# Side-chain replacements in a minibinder against an M15A peptidase domain

An arginine stands out from a helix at one end of this binding site, offering a positive charge beside a stretch of aromatic and aliphatic side chains. It belongs to the target, a peptidase M15A C-terminal domain-containing protein from Desulfovibrio piger. The binder is a 63-residue miniprotein. Every structure and binding change described here is a computational prediction, not a laboratory observation.

Target sequence: MYTCKYFGIKELVCPDWYHFASKRGGVDKLWVMLDERILRTIDKLRDKFGPIIINNWGAGGPRKESGLRVFDTPTGAACSPHKVGKAVDFLCKNCSPKEVYEEFVAAGCTKPGFRDRTDDAAVPWKLLARYEYFPGMTWTHIDVMDALGNGDGSIRVIAG

Starting binder: GKVFKLELDIDFELNEKKYRLREKMGVKDIEDEEELFEILMKEWPKITKRLDEKIRKVLEEEQ

Computed backbone of the complex, before any changes:
Amino acid sequence: MYTCKYFGIKELVCPDWYHFASKRGGVDKLWVMLDERILRTIDKLRDKFGPIIINNWGAGGPRKESGLRVFDTPTGAACSPHKVGKAVDFLCKNCSPKEVYEEFVAAGCTKPGFRDRTDDAAVPWKLLARYEYFPGMTWTHIDVMDALGNGDGSIRVIAG
Amino acid sequence: GKVFKLELDIDFELNEKKYRLREKMGVKDIEDEEELFEILMKEWPKITKRLDEKIRKVLEEEQ
Repeated sequence: MYTCKYFGIKELVCPDWYHFASKRGGVDKLWVMLDERILRTIDKLRDKFGPIIINNWGAGGPRKESGLRVFDTPTGAACSPHKVGKAVDFLCKNCSPKEVYEEFVAAGCTKPGFRDRTDDAAVPWKLLARYEYFPGMTWTHIDVMDALGNGDGSIRVIAG
Repeated sequence: GKVFKLELDIDFELNEKKYRLREKMGVKDIEDEEELFEILMKEWPKITKRLDEKIRKVLEEEQ
């Protein structure tokens, strides 16, 4: 079981999961519901880009569906990678989603074989299967749904 | 005791064809919501891994 260096569990789950666990065995057990690969990735993204927002409902903010979601949420697709703990939506405090995407492309993430690389520039990205970006997005979506990726070792870009 | 059932569905579209893949679990004779939560936490990684494997198998068959 991996637990993040930079994120508390309240930042990674919706309020319903958090309150369900808090009443029944403790919130720390919720870490098992999040795929280790997505958790390792967001820690490395934090290392690279500085402060990152995923959920902020615990601090009174409006974001509550950017990590693990409940199955009956009206947010997003009927069966989103978020519902199985394999996806995160994030934004960086110090750069725009467009700037993050430019770094993603500049690192070579869309080229075949990228996910097999061992150099430092691949580190924040190489565990990902898919990366969603389209002009005008105010967040970035990433996931580790390998089966829905490209299959050639590139990271699949979802364009809306 | 109570009976609880969980279904995890994943719906996706590939080449304009829609798929629904499903994993299930059932738990019987639960008296305590804490016990249900403990069982869910134990089973969650197994269920989500089986869903991943089913998606991969479908995609391999579609080539």

The binder meets the target with its first strand and a long helix. Each mutant is built on the incumbent, the best design so far, and compared with it.

## E34Q and P45V

Both replacements lie in the binder's helix, where E34 rests against target R24 and P45 only grazes target V32. The mutant is predicted to engage the target less strongly than the incumbent and is dropped.

It yields no reliable pose. Removing a negative charge beside R24 is a plausible cost, but the proline replacement could also be responsible.

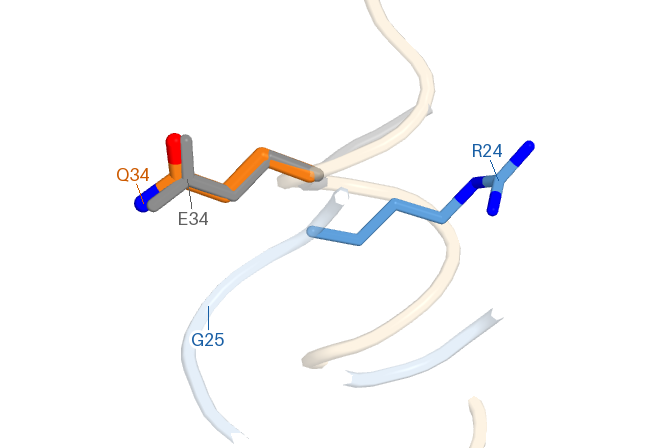
E34Q beside target R24 and G25, with the old side chain in gray, the new one in orange and target residues in blue. The close-ups each come from a single predicted structure, whose polar contacts are dashed; the discussion ignores those that don't recur across predictions.

## E34D and L59K

E34 lies against target R24, while L59, far along the helix, sits on target A147 and L148. Given these replacements, the mutant is expected to surpass the incumbent, and both are carried forward.

D34 forms a salt bridge with R24, and K59 hydrogen-bonds to the target backbone at A147 and G149. The shorter acid may position its charge better, and lysine can donate hydrogen bonds where leucine cannot. Either could account for the gain.

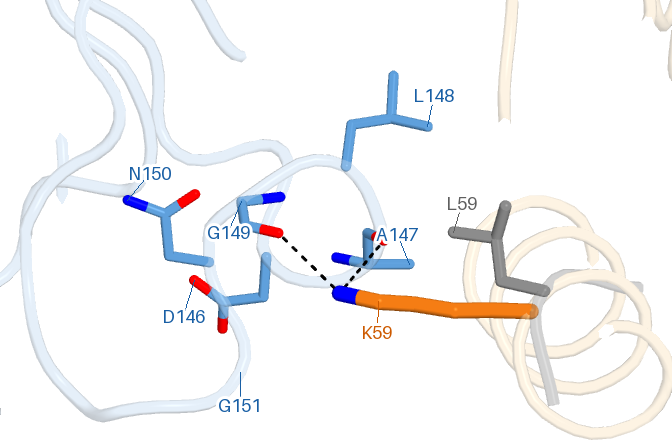
L59K beside the target stretch from D146 to G151.

## L8I and E16G

On the binder's first strand, L8 touches target F71 and V84. E16 is a loop residue with no lasting target contact. Predicted affinity comes out about level, so the incumbent stays.

I8 reaches the same partners and G16 reaches none, consistent with an interface that has hardly changed.

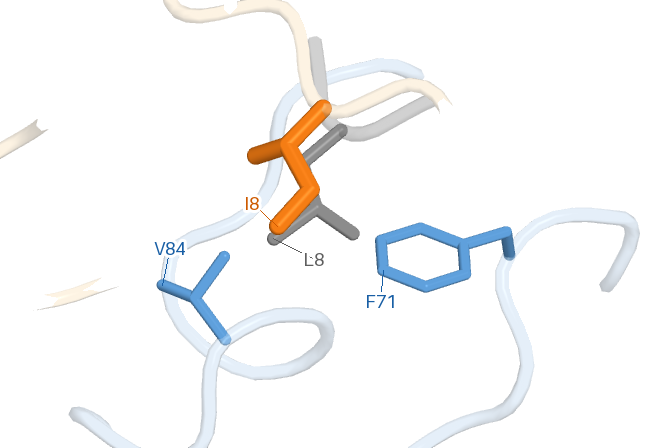
L8I with target F71 and V84.

## L8E, F12E and L40M

Strand residue L8 contacts target F71 and V84, its neighbor F12 contacts target L148, and helix residue L40 covers target W17. Relative to the incumbent, modelled binding deteriorates, and the mutant is discarded.

M40 still meets W17, but neither glutamate holds a steady contact, and the pose shifts. Putting charges where nonpolar side chains met nonpolar surface is the likeliest cause.

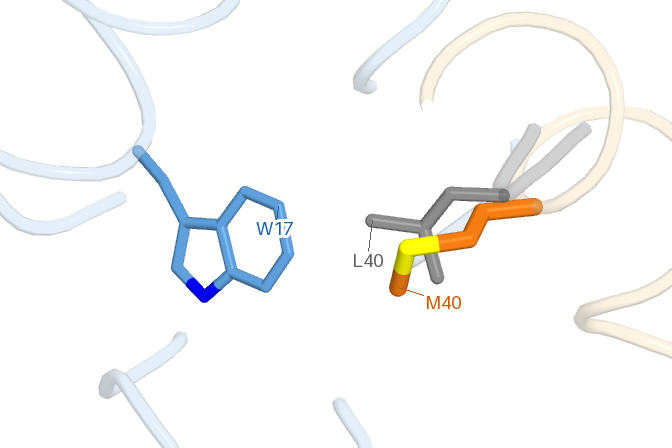
L40M against target W17.

## L8I

Here the replacement of L8, which lies on target F71 and V84, stands alone. The mutant is predicted to engage the target about as strongly as the incumbent, which remains in place.

I8 keeps both partners. Elsewhere, binder D52 gains a salt bridge with target R37 but also approaches the like-charged target D35, and binder I55 leaves target L148. These small changes may cancel.

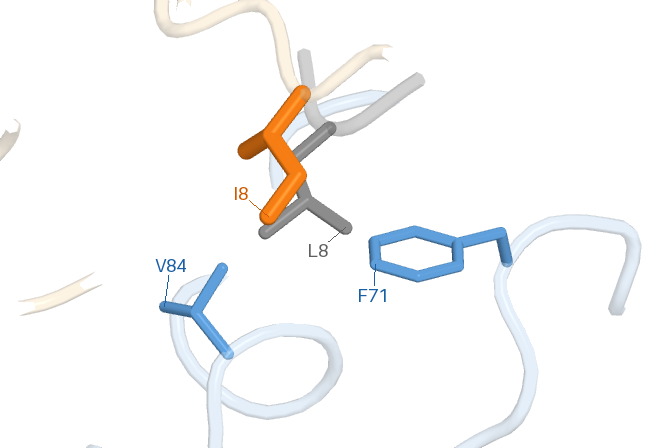
L8I next to target F71 and V84.

## V3N, I10Q and T48M

On the strand, V3 has no regular target partner and I10 touches target M145. On the helix, T48 touches target V84. With these replacements, the mutant is expected to outdo the incumbent and takes its place.

Q10 stays on M145 and adds a hydrogen bond to the backbone of target C79. M48 remains on V84, and N3 makes no steady contact. Glutamine's polar tip and methionine's longer nonpolar chain are both reasonable explanations, and this mutant cannot separate them.

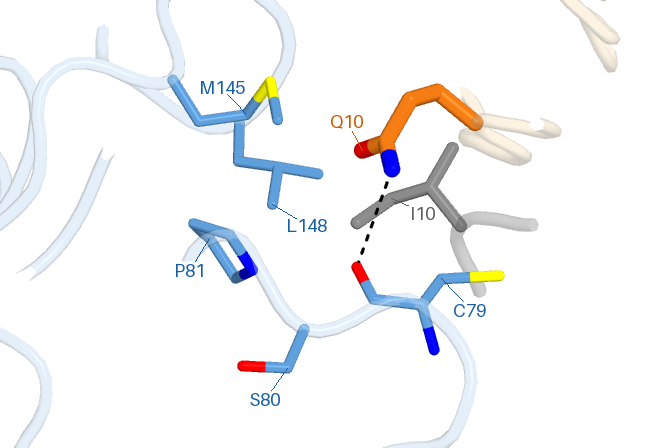
I10Q among target C79, S80, P81, M145 and L148.

## D9K and P45D

Strand residue D9 just brushes target C79, and helix residue P45 now rests on target V32. The affinity prediction points down, so neither replacement is kept.

K9 is as marginal a contact as D9, while D45 loses hold of V32. An acid probably suits that valine poorly, though the charge reversal on the strand may contribute.

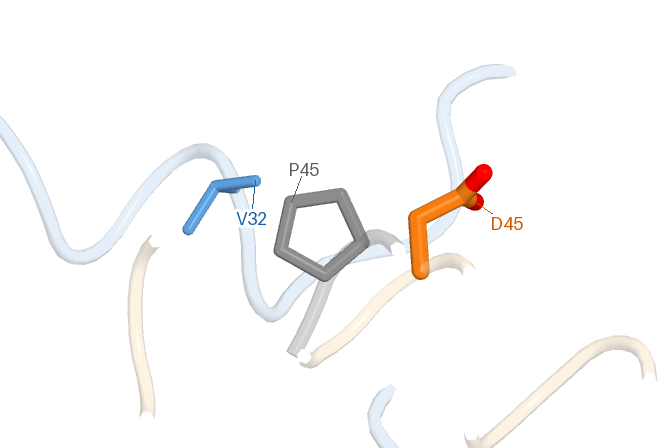
P45D near target V32.

## M41E

The binder's helix sets M41 against target K29, L30 and M33. Compared with the incumbent, computed binding falls steeply, and the replacement is rejected.

No dependable pose emerges. Although K29 might seem a partner for glutamate, L30 and M33 are nonpolar, and burying a charge against them probably costs more than the lysine could repay.

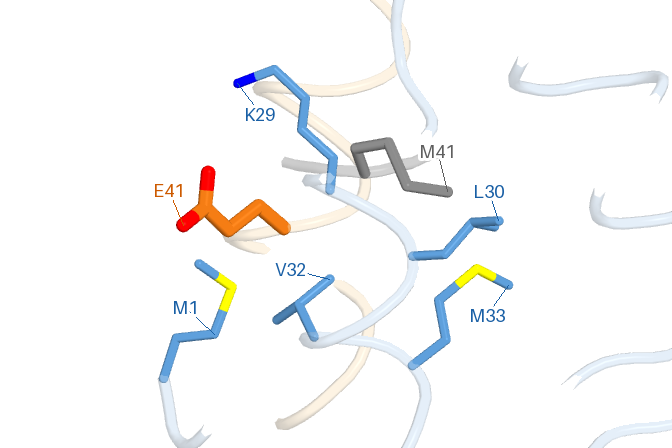
M41E with target K29, L30, V32 and M33.

## D34L

Binder D34 lies against target R24 and forms a salt bridge with it. The D34L mutant is predicted to engage the target far less strongly than the incumbent and is set aside.

The model cannot place it with confidence. Leucine branches like aspartate but has no charge, so this single replacement suggests that R24 needs an acidic partner here. The earlier loss with glutamine fits that reading.

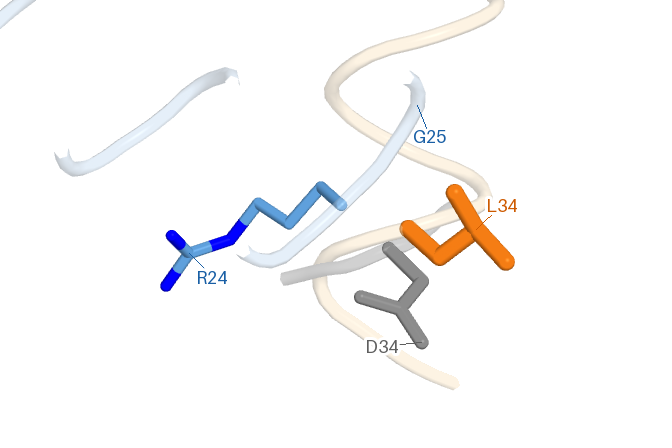
D34L beside target R24 and G25.

## L8I

L8 still touches target F71 and V84, but the incumbent now carries N3, Q10 and M48. Given L8I in this setting, the mutant is expected to surpass the incumbent by a wide margin and becomes the new one.

I8 contacts only F71. Binder Q10 and L51 now reach V84, and Q10 adds a hydrogen bond to the backbone of target S80, while binder W44 loses its hydrogen bond to target M33. Isoleucine may let the strand settle in a way that benefits glutamine at position 10. That would explain why it made little difference before: a replacement's value can depend on its neighbors.

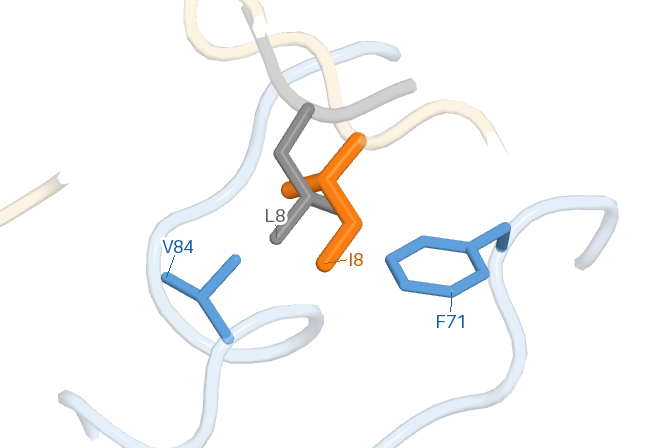
L8I alongside target F71 and V84.

## Q10N, E33R and F37E

Binder Q10 bonds to the target backbone at C79 and S80. On the helix, E33 touches target F20 and pairs with R24, while F37 spreads across target F20, A21, R24, G26 and K29. Predicted affinity drops sharply, and the incumbent stands.

There is no trustworthy pose to inspect. Asparagine has less reach, arginine would face another arginine, and glutamate removes a broad aromatic contact. Any of these could do harm.

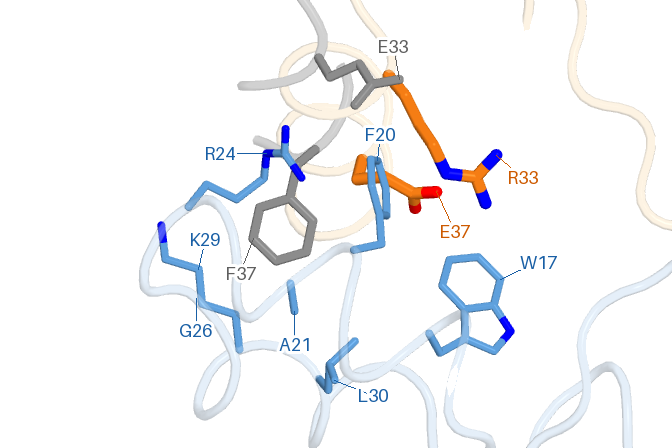
F37E and E33R, with the mutant laid onto the earlier pose, near target W17, F20, A21, R24, G26, K29 and L30.

## D9I and W44M

Strand residue D9 scarcely meets target C79, whereas helix residue W44 spans target M33, F71 and V84. Against the incumbent, modelled binding deteriorates badly, and both replacements are dropped.

I9 remains peripheral. M44 keeps M33 and F71 but misses V84, and binder Q10 loses S80 and V84. Methionine probably cannot fill the space of the tryptophan ring, although I9 is not cleared of blame.

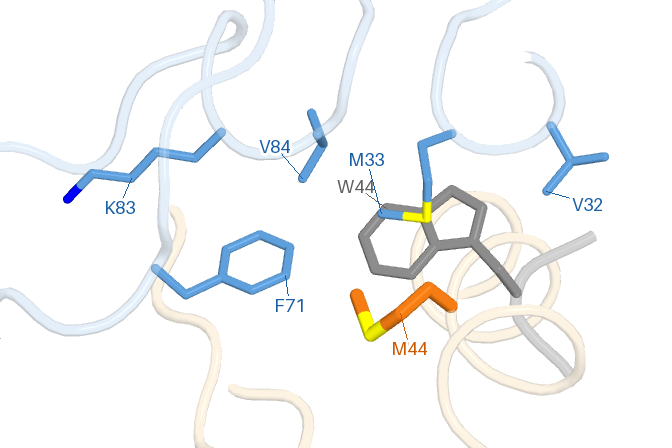
W44M among target V32, M33, F71, K83 and V84.

## D52E, I55F and K59D

These replacements follow the far end of the helix. D52 pairs with target R37 and K86, I55 lies on target K86 and M145 to A147, and K59 touches target D146 near R115. The mutant is predicted to engage the target much less strongly than the incumbent and is not retained.

The pose shifts. E52 keeps K86 and bonds to the target backbone, F55 moves to target C79, V84 and M145, and D59 pairs with target R156. However, binder Q10 loses its backbone hydrogen bonds. The bulky F55 may displace the strand, at a price the new contacts do not cover.

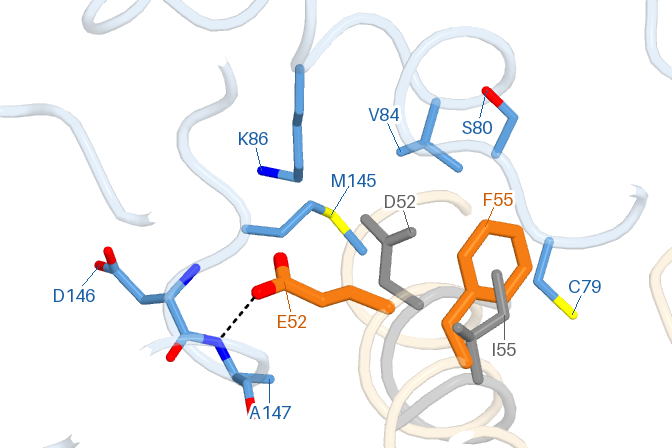
I55F and D52E, with the old binder laid onto the new pose, near target C79, S80, V84, K86 and M145 to A147.

## M25L, R56E and E61K

M25 is on the binder's second strand, and R56 and E61 are on its helix. None has a persistent target contact in the incumbent. Given these replacements, the mutant is expected to bind better, and all are carried forward.

L25 and K61 also lack steady partners, and E56 sits near the like-charged target D146. Binder Q63 gains a hydrogen bond to the D146 backbone, but the contacts do not clearly explain the improvement.

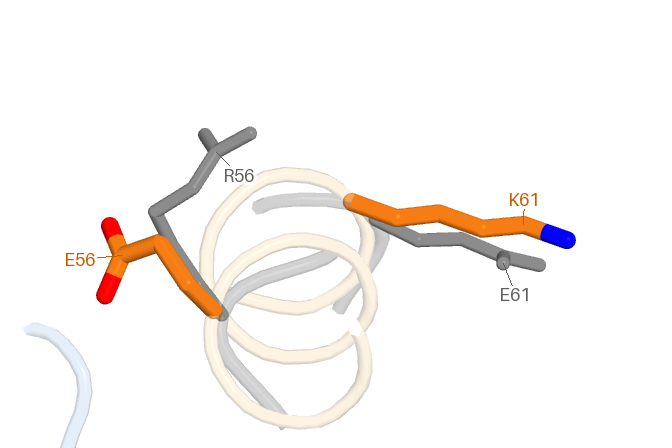
R56E and E61K, with no target residue close enough to be drawn.

## F12L, L40A and W44L

Strand residue F12 rests on target A147 and L148. On the helix, L40 covers target W17, and W44 meets target M33, F71 and V84. The affinity prediction is far lower, leaving the incumbent unchanged.

L12 loses L148 and L44 loses V84, while A40 touches W17 and F71 in a shifted pose. Binder Q10 again gives up its backbone bonds. Every replacement is smaller, which suggests that nonpolar character is not enough without sufficient volume.

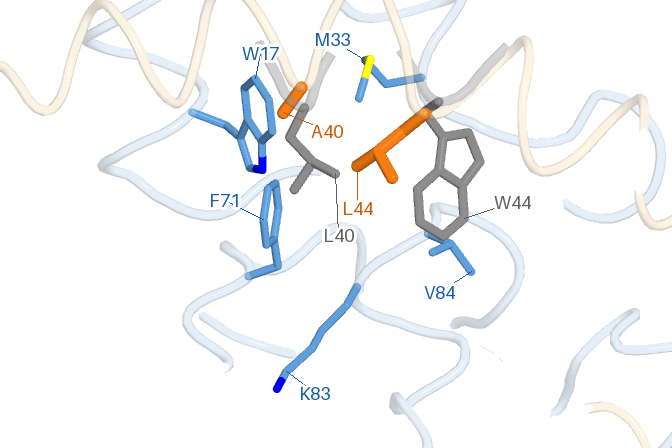
W44L and L40A, with the old binder laid onto the new pose, near target W17, M33, F71, K83 and V84.

## L40H, P45Y and I55R

Along the helix, L40 contacts target W17, P45 contacts target V32, and I55 contacts target K86 and M145 to A147. Relative to the incumbent, computed binding weakens greatly, and the mutant is abandoned.

The binder adopts a different pose. H40 meets target W17, F20, V70 and F71, but Y45 has no stable partner and R55 retains only A147. These larger, more polar side chains may not fit the original arrangement.

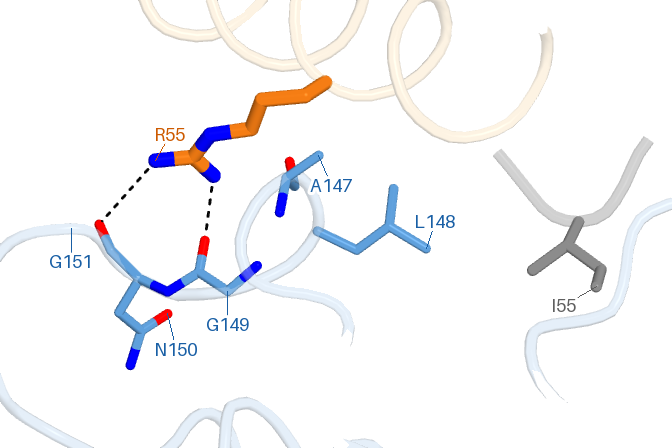
I55R, with the old binder laid onto the new pose, beside target A147 to G151.

## P45Y and L51E

Helix residues P45 and L51 sit on target V32 and V84, respectively. The mutant is predicted to engage the target far less strongly than the incumbent, so neither replacement is adopted.

No convincing pose is found. Tyrosine may crowd V32, and glutamate would bring a charge to the nonpolar V84. Every mutant that replaces P45 fares worse, but each has other changes, so the proline's importance remains uncertain.

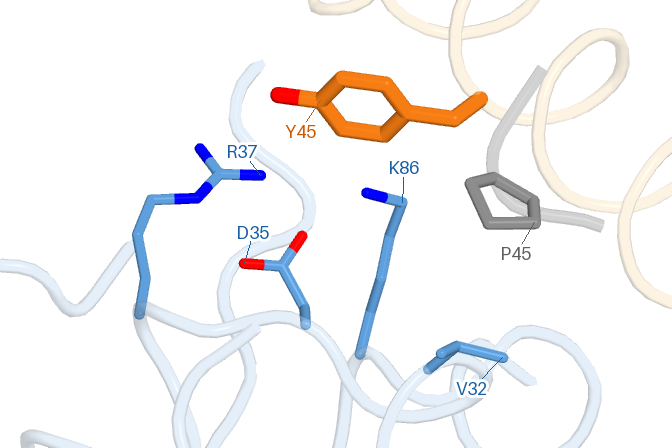
P45Y, with the mutant laid onto the earlier pose, near target V32, D35, R37 and K86.

## What this target wants from a binder

The best design carries V3N, L8I, I10Q, M25L, E34D, T48M, R56E, L59K and E61K. It is predicted to bind far better than the start, with a confidently modelled interface.

Final binder: GKNFKLEIDQDFELNEKKYRLREKLGVKDIEDEDELFEILMKEWPKIMKRLDEKIEKVKEKEQ

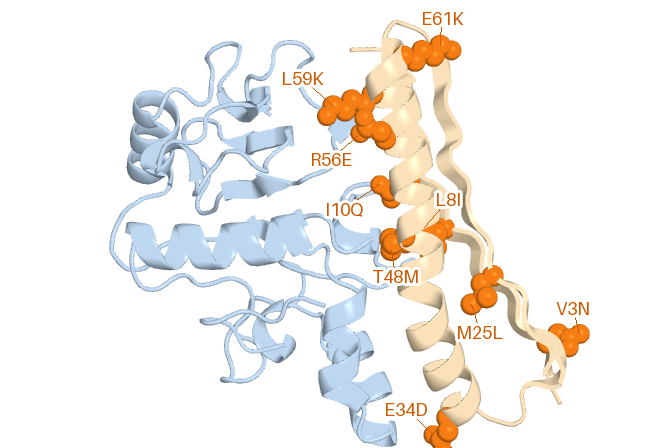
The whole final complex, with the target in pale blue, the binder in pale orange and side chains that differ from the start as orange spheres.

The predictions favor a nonpolar helix face with acidic residues at either side. Single replacements give the clearest support to binder D34, paired with target R24, and to M41, against target K29, L30 and M33. With less certainty, they favor an acid at binder position 33, also for R24, and large aromatics at 37 and 44: F37 around target F20, and W44 across target M33, F71 and V84. Binder L40 covers target W17, the compact P45 meets V32, and M48 and L51 share V84. Farther along, binder D52 pairs with target R37 and K86, and I55 fits against M145 to A147.

On the strand, the predictions favor isoleucine at position 8 against target F71, in a binder that also carries N3, Q10 and M48. Glutamine at 10 reaches the target backbone at C79 and S80, and F12 covers target A147 and L148.

They disfavor removing the acid at 34, placing charges on the nonpolar contacts, shrinking the aromatics, and adding bulk at 45 or 55. New contacts also appear to be a poor trade when they shift the pose and pull Q10 from the target backbone.